# Designing a minibinder for a Bacillota flavodoxin domain-containing protein

Target sequence: MAKILLISSGLKHAQDFVEPFLKRLEVYLNSKADCDCIDVRRAETFDERTFFEYDQVVFLFSTAMNSIPSSTLEIFQKLELQSKNHTEIYALIACDEYEAEKCNLSERIIQKWCQREDLKFQGSLKIGSAFFIMKSASKFVVSNYIKDFATAIGKHESVDLKVSMLTDKIFMKTANKYWNKEIRKKYKEKMKK

Starting binder sequence: MLEKLEKVVQRVLKILSNRELAYAIYMTPEEFFIRNAELIKKTPEFSDYSVEEIKELARELLS

This is the structural model for those sequences.
Amino acid sequence: MAKILLISSGLKHAQDFVEPFLKRLEVYLNSKADCDCIDVRRAETFDERTFFEYDQVVFLFSTAMNSIPSSTLEIFQKLELQSKNHTEIYALIACDEYEAEKCNLSERIIQKWCQREDLKFQGSLKIGSAFFIMKSASKFVVSNYIKDFATAIGKHESVDLKVSMLTDKIFMKTANKYWNKEIRKKYKEKMKK
Amino acid sequence: MLEKLEKVVQRVLKILSNRELAYAIYMTPEEFFIRNAELIKKTPEFSDYSVEEIKELARELLS
């Protein structure tokens, strides 16, 4: 049985849209990692001294302006002087742009950090359109990708997954529905006064 | 008026790049209209309005 750490990072507001993906990943890991210990921590308050107690670590974050959150980078810096350990590292990286490829730079940074620290980088799930994907029928597609990601973690296998909303048309329709709802809400509030 | 506001959102969203659309999620409806007032003026629904009149409508109706 593996001891698994899920470390999420991000600022409040829109950067917290990693939370729905974290919750789904945790559900799928519990179904795969029979009786395993799964710890969920925030990077901002994580005690890095406990890092090597885990067999597998999953970093979860959104790329604010195409960069890794500072709290995650601080963990990397604090661990740089640790002795070698073959802890398996996975990443779930989300961005609000439609193209999941906008997560590639953040993945490369983590990969290079793992190489430097002699950690086993096992790969990533990269999610584009992260704000809207869970507000549309595409949520079932991304849930399947999260399930596949959890399966790879449970099997100690490498993984390279990318997902976004199925088409630009679906993305635009979801965005239009969202803004129309927000406009109606504000307009009706003003007309009641 | 509400129908005009909803229709113009559809038109503006079709013009925005994927990056611009992604950042729009952090705007209130008022901010969205003010920031895109130049594009909104180009729509049939608001062609008779000045850019400043569009911004004032947003402040009045969507704040």

All structures and binding effects described here are computed predictions, not measurements.

## Alanine 22 to aspartate

Binder Ala22, in helix 2, rests against target Asp96 and Glu97. What happens with aspartate there? Predicted binding is reduced relative to the parent (the best design so far), which is kept. No reliable pose emerges, but repulsion between neighboring acids is a likely cause.

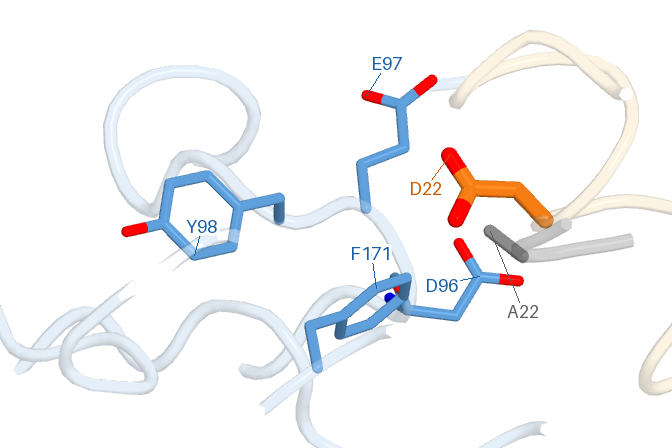
Alanine 22 to aspartate near target Asp96 and Glu97, with the old side chain gray, the new one orange and target residues blue. Each close-up shows one of several predicted models, with close polar atoms joined by dashes; some don't hold up in repeat predictions, and the text doesn't count them.

## Leucine 21 to phenylalanine

How does phenylalanine fare in place of binder Leu21, which meets target Phe171, Met172 and Ala175 from helix 2? Predicted binding is essentially unchanged, and the parent stays. The ring trades Met172 for target Phe132, while binder Ala24 loses target Trp179. Gains and losses may cancel.

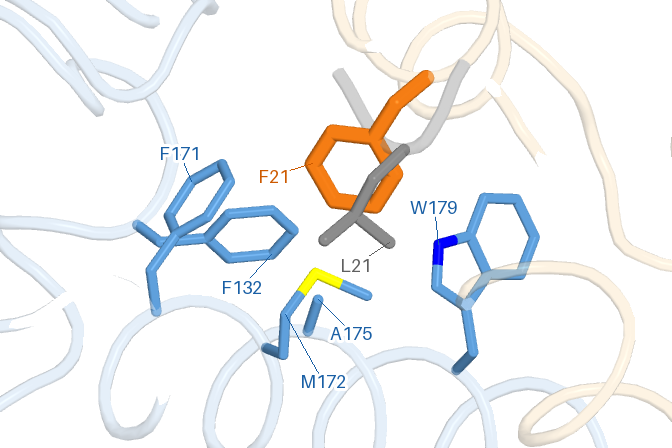
Leucine 21 to phenylalanine, with target Phe132, Phe171, Met172 and Ala175.

## Proline 29 to valine

Binder Pro29, in helix 3, lies against target Glu182, Ile183 and Lys186. What does valine do here? The design ranks about level with the parent and is set aside. Valine exchanges Lys186 for target Trp179, suggesting that either compact nonpolar residue serves.

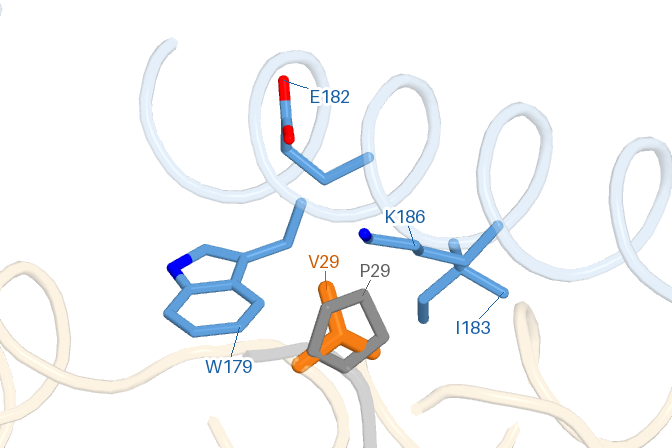
Proline 29 to valine, with target Trp179, Glu182, Ile183 and Lys186.

## Glutamate 6 to glutamine

In helix 1, binder Glu6 touches target Asn180 and forms a salt bridge with target Arg184. Does neutral glutamine make a difference? Predicted affinity holds steady, so the parent remains. Glutamine hydrogen-bonds to the Asn180 backbone, and binder Leu2 gains target Ile183, perhaps offsetting the lost bridge.

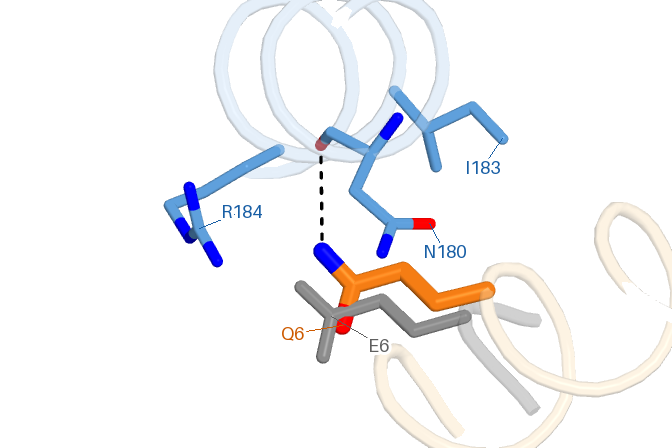
Glutamate 6 to glutamine, with target Asn180, Ile183 and Arg184.

## Leucine 21 to isoleucine

What follows when binder Leu21, against target Phe171, Met172 and Ala175, becomes its isomer isoleucine? Predicted binding is greatly improved, and this design becomes the parent. Of those partners, isoleucine keeps only Phe171. Binder Lys14 gains Met172 and binder Tyr26 settles against target Asp96, while binder Pro29 loses target Ile183. These contacts hardly explain so large a gain, though branching nearer the backbone may seat the helix better than leucine or phenylalanine does.

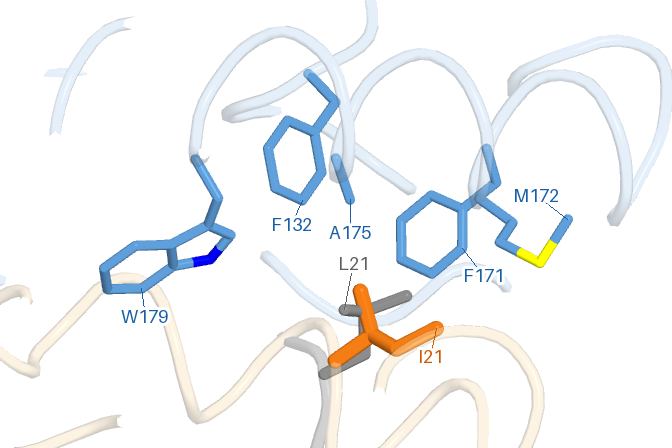
Leucine 21 to isoleucine, with target Phe171, Met172 and Ala175.

## Leucine 2 to phenylalanine

Binder Leu2, early in helix 1, contacts target Arg184 and Tyr187. How does a phenylalanine ring compare? The calculation disfavors it, and leucine stays. The ring adds target Ile183, but binder Gln10, Lys14 and Tyr26 lose their packing on target Asn176, Met172 and Asp96, respectively. Extra bulk may shift the binder.

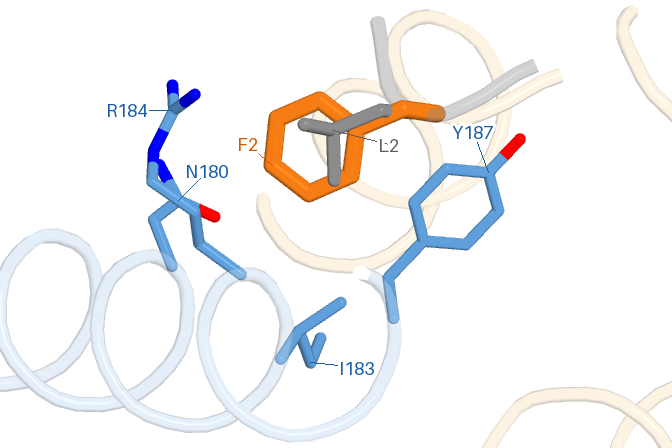
Leucine 2 to phenylalanine, with target Ile183, Arg184 and Tyr187.

## Leucine 62 to lysine

Binder Leu62, in the C-terminal loop, only grazes target Ile183, Lys186, Tyr187 and Lys190. What if it becomes lysine? Predicted affinity falls sharply, and the change is dropped. Lysine makes a backbone hydrogen bond to Lys190, but binder Ser63 loses its bond to that residue and binder Pro29 leaves Lys186. Positive charge probably sits poorly beside the target's lysines.

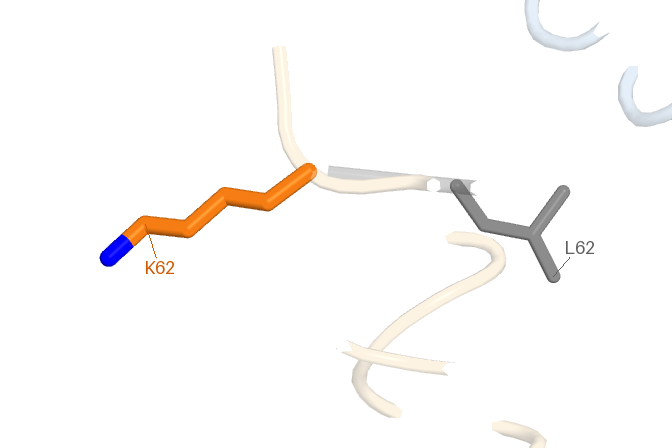
Leucine 62 to lysine, with the old binder laid onto the new pose and no target residue near enough to draw.

## Arginine 59 to lysine

Binder Arg59, in helix 4, has no lasting contact with the target. Does a switch to lysine matter? Predicted binding is about the same, and arginine stays. Lysine merely brushes target Lys190, and binder Tyr23 gains target Glu97. Keeping the charge at a peripheral site presumably disturbs little.

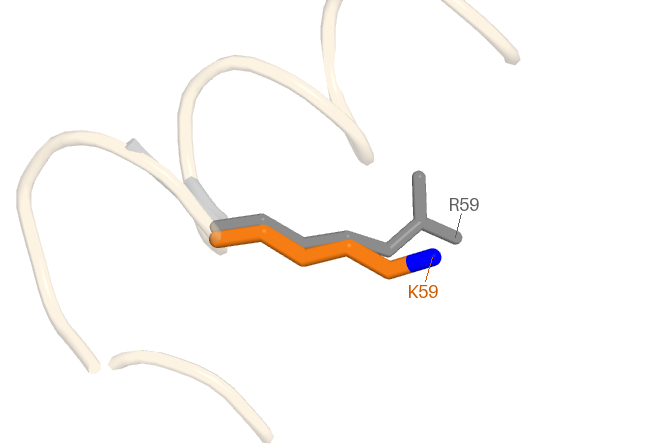
Arginine 59 to lysine, with no target residue near enough to draw.

## Leucine 62 to arginine

How does arginine do in place of binder Leu62, with its light touch on target Ile183, Lys186, Tyr187 and Lys190? The design ranks far worse and is discarded. Arginine finds no steady partner, and the tail rearranges: binder Glu60 forms a salt bridge with Lys190, binder Ser63 switches its hydrogen bond to Lys186, and binder Leu61 loses Tyr187. As with lysine, charge repulsion or the loss of a nonpolar side chain may unsettle this end.

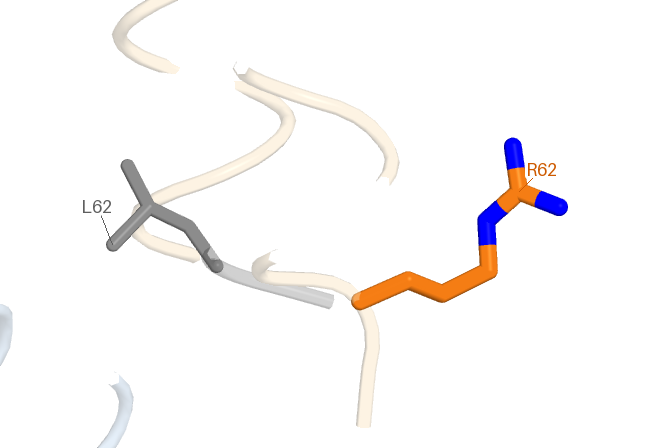
Leucine 62 to arginine, with the old binder laid onto the new pose and no target residue within drawing range.

## Lysine 14 to aspartate

Binder Lys14, in helix 1, leans on target Met172. What is the effect of aspartate? Predicted binding is reduced, so lysine is retained. Aspartate scarcely reaches Met172, probably because it lacks the long hydrocarbon stem that lysine can lay against methionine.

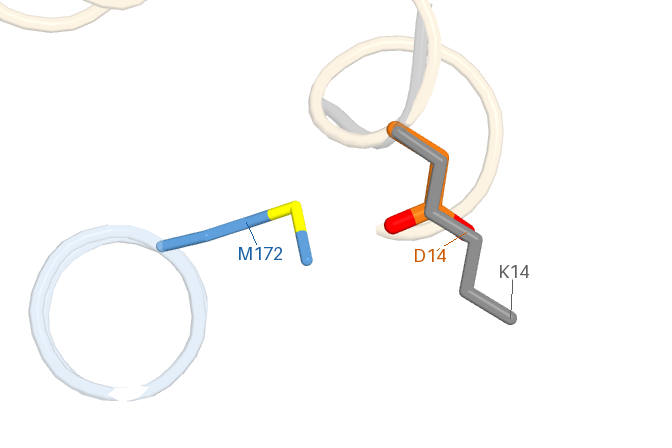
Lysine 14 to aspartate, with target Met172.

## Tyrosine 26 to valine

From helix 2, binder Tyr26 contacts target Ala14 and Asp96 and hydrogen-bonds to the latter. What happens with valine? The calculation strongly disfavors the change, and the parent stands. Valine touches only target His13, although binder Pro29 regains target Ile183. Losing both the ring and its hydroxyl likely leaves Asp96 without a suitable partner.

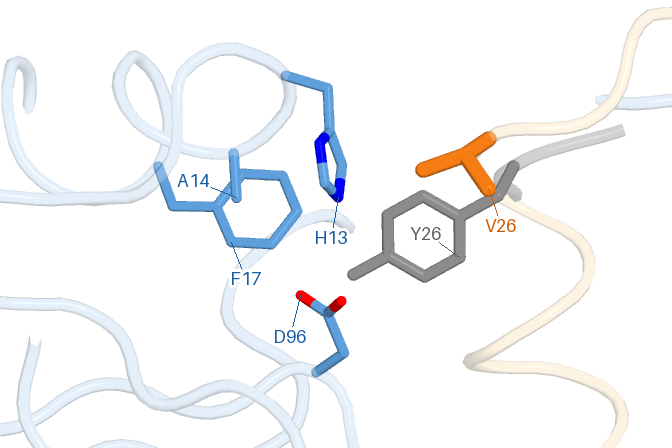
Tyrosine 26 to valine, with target His13, Ala14 and Asp96.

## Leucine 2 to tryptophan

How does tryptophan compare with binder Leu2 against target Arg184 and Tyr187? Predicted affinity falls, and leucine remains. Tryptophan adds target Asn180 and Ile183, and binder Pro29 also gains Ile183. However, binder Glu6, Val9 and Gln10 lose their packing on target Asn180, Trp179 and Asn176, respectively. Like phenylalanine, the large ring seems to gain local contact at the expense of the rest of helix 1.

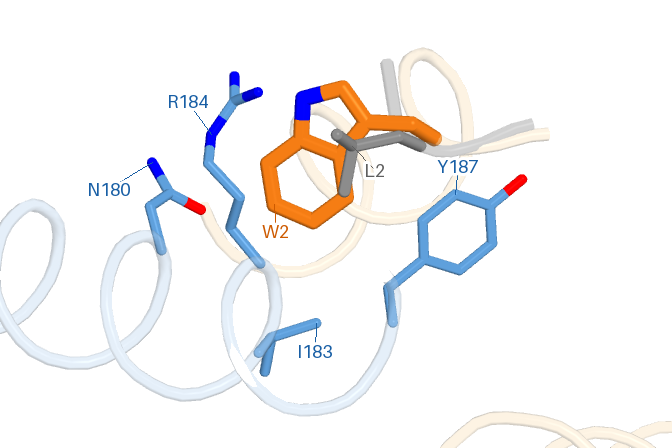
Leucine 2 to tryptophan, with target Asn180, Ile183, Arg184 and Tyr187.

## Leucine 13 to phenylalanine

In the parent, binder Leu13 of helix 1 touches target Asn176. What does phenylalanine bring? The design ranks much the same and is not carried forward. The ring also reaches target Met172, Ala175 and Trp179, but binder Val9 loses Trp179 and binder Lys14 loses Met172. It appears mostly to take over its neighbors' contacts.

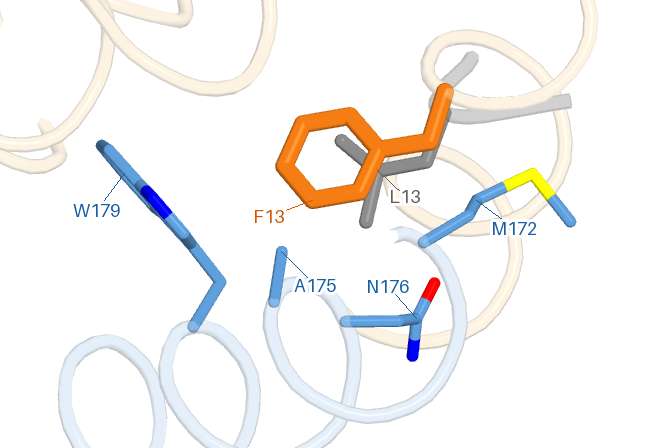
Leucine 13 to phenylalanine, with target Met172, Ala175, Asn176 and Trp179.

## Phenylalanine 32 to lysine

Binder Phe32, in helix 3, sits against target Trp179. What if lysine takes its place? Predicted binding is greatly reduced, and phenylalanine stays. The pose is too uncertain to read, but a flexible, charged chain plausibly makes a poor substitute for ring-to-ring packing.

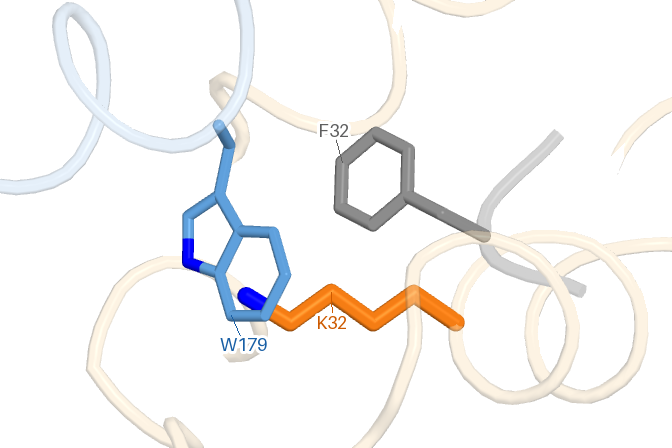
Phenylalanine 32 to lysine, with target Trp179.

## Glutamate 6 to isoleucine

Binder Glu6 lies along target Asn180 and Arg184, forming a salt bridge with the arginine. How does nonpolar isoleucine fare? Predicted affinity rises, making this the new parent. Isoleucine keeps both neighbors and adds target Ile183, while binder Leu13 gains target Trp179 and binder Tyr23 gains target Glu97. Together with the level result for glutamine, this suggests that hydrophobic packing is worth more here than the salt bridge.

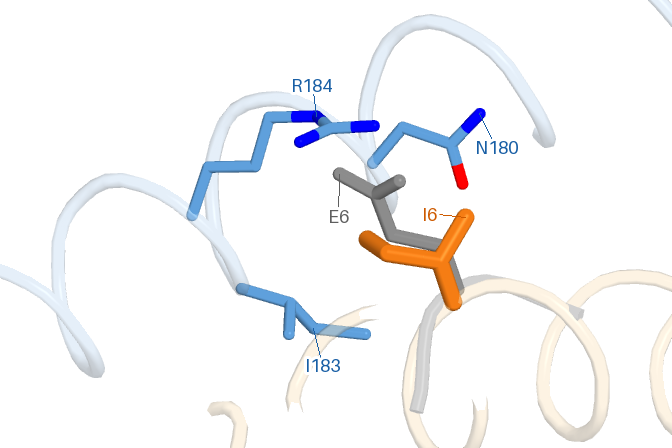
Glutamate 6 to isoleucine, with target Asn180, Ile183 and Arg184.

## Tyrosine 26 to arginine

Binder Tyr26 now contacts target Gln15 and Asp96, still hydrogen-bonding to Asp96. What does arginine do beside this acid? The design ranks much worse, so tyrosine is kept. Arginine forms a salt bridge with Asp96 but lacks the ring's packing, and binder Tyr23 loses its contacts with target Asp96 and Glu97. Considering valine too, the site seems to need tyrosine's flat shape combined with its hydrogen bond.

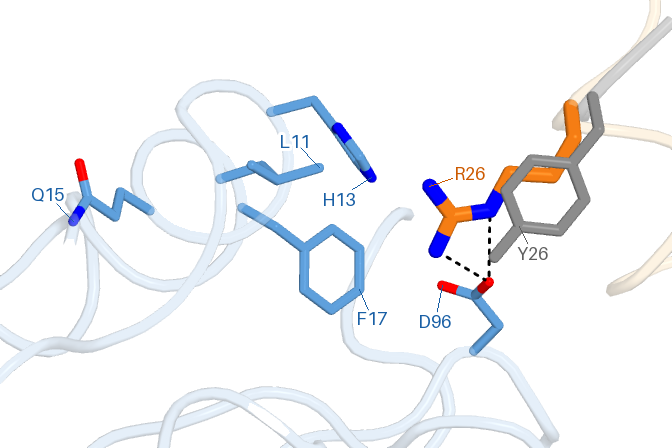
Tyrosine 26 to arginine, with target Gln15, Phe17 and Asp96.

## Alanine 24 to serine

Binder Ala24, in helix 2, touches target Trp179. What comes of adding a hydroxyl with serine? The calculation favors the change, and it is carried forward. Serine keeps the contact and hydrogen-bonds to Trp179. Binder Pro29 and Leu62 gain target Ile183, while binder Asn18 loses a hydrogen bond to target Asp168. The small hydroxyl probably gives the tryptophan a polar partner without crowding it.

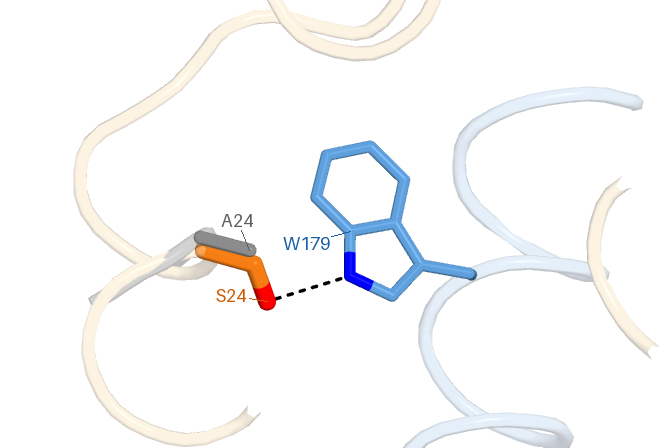
Alanine 24 to serine, with target Trp179.

## What this target wants from a binder

The best design combines leucine 21 to isoleucine, glutamate 6 to isoleucine and alanine 24 to serine. Its predicted binding is greatly improved over the start, and its interface is modelled with confidence.

Final binder sequence: MLEKLIKVVQRVLKILSNREIAYSIYMTPEEFFIRNAELIKKTPEFSDYSVEEIKELARELLS

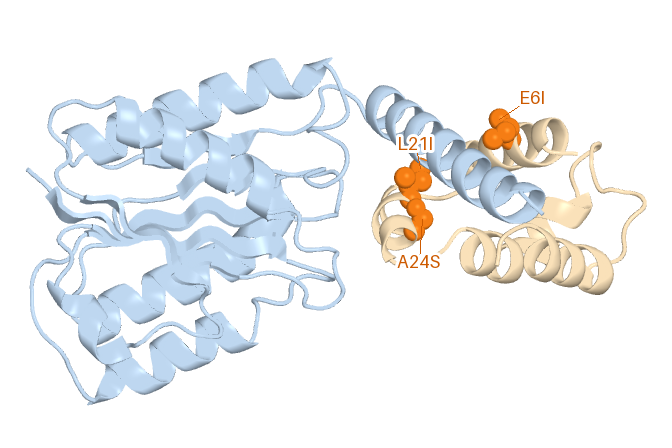
The final complex, with the target pale blue, the binder pale orange and side chains that differ from the start as orange spheres.

The predictions favor mostly nonpolar cover along the target helix from Phe171 to Tyr187. On the binder, that means isoleucine at 21 against target Phe171 and Met172, isoleucine at 6 against target Ile183, leucine at 2 against target Tyr187, and a long side chain at 14 for Met172. Target Trp179 is best served by binder Phe32's ring and Ser24's small hydroxyl. At the acidic loop holding target Asp96 and Glu97, the calculation prefers binder Tyr26, with its ring and hydrogen bond, and uncharged Ala22.

Binder positions 13, 29 and 59 tolerate the similar residues tried. The predictions argue against aspartate at binder positions 14 and 22, bulky rings at 2, valine or arginine at 26, lysine at 32, and positive charge at 62, near the target's lysines.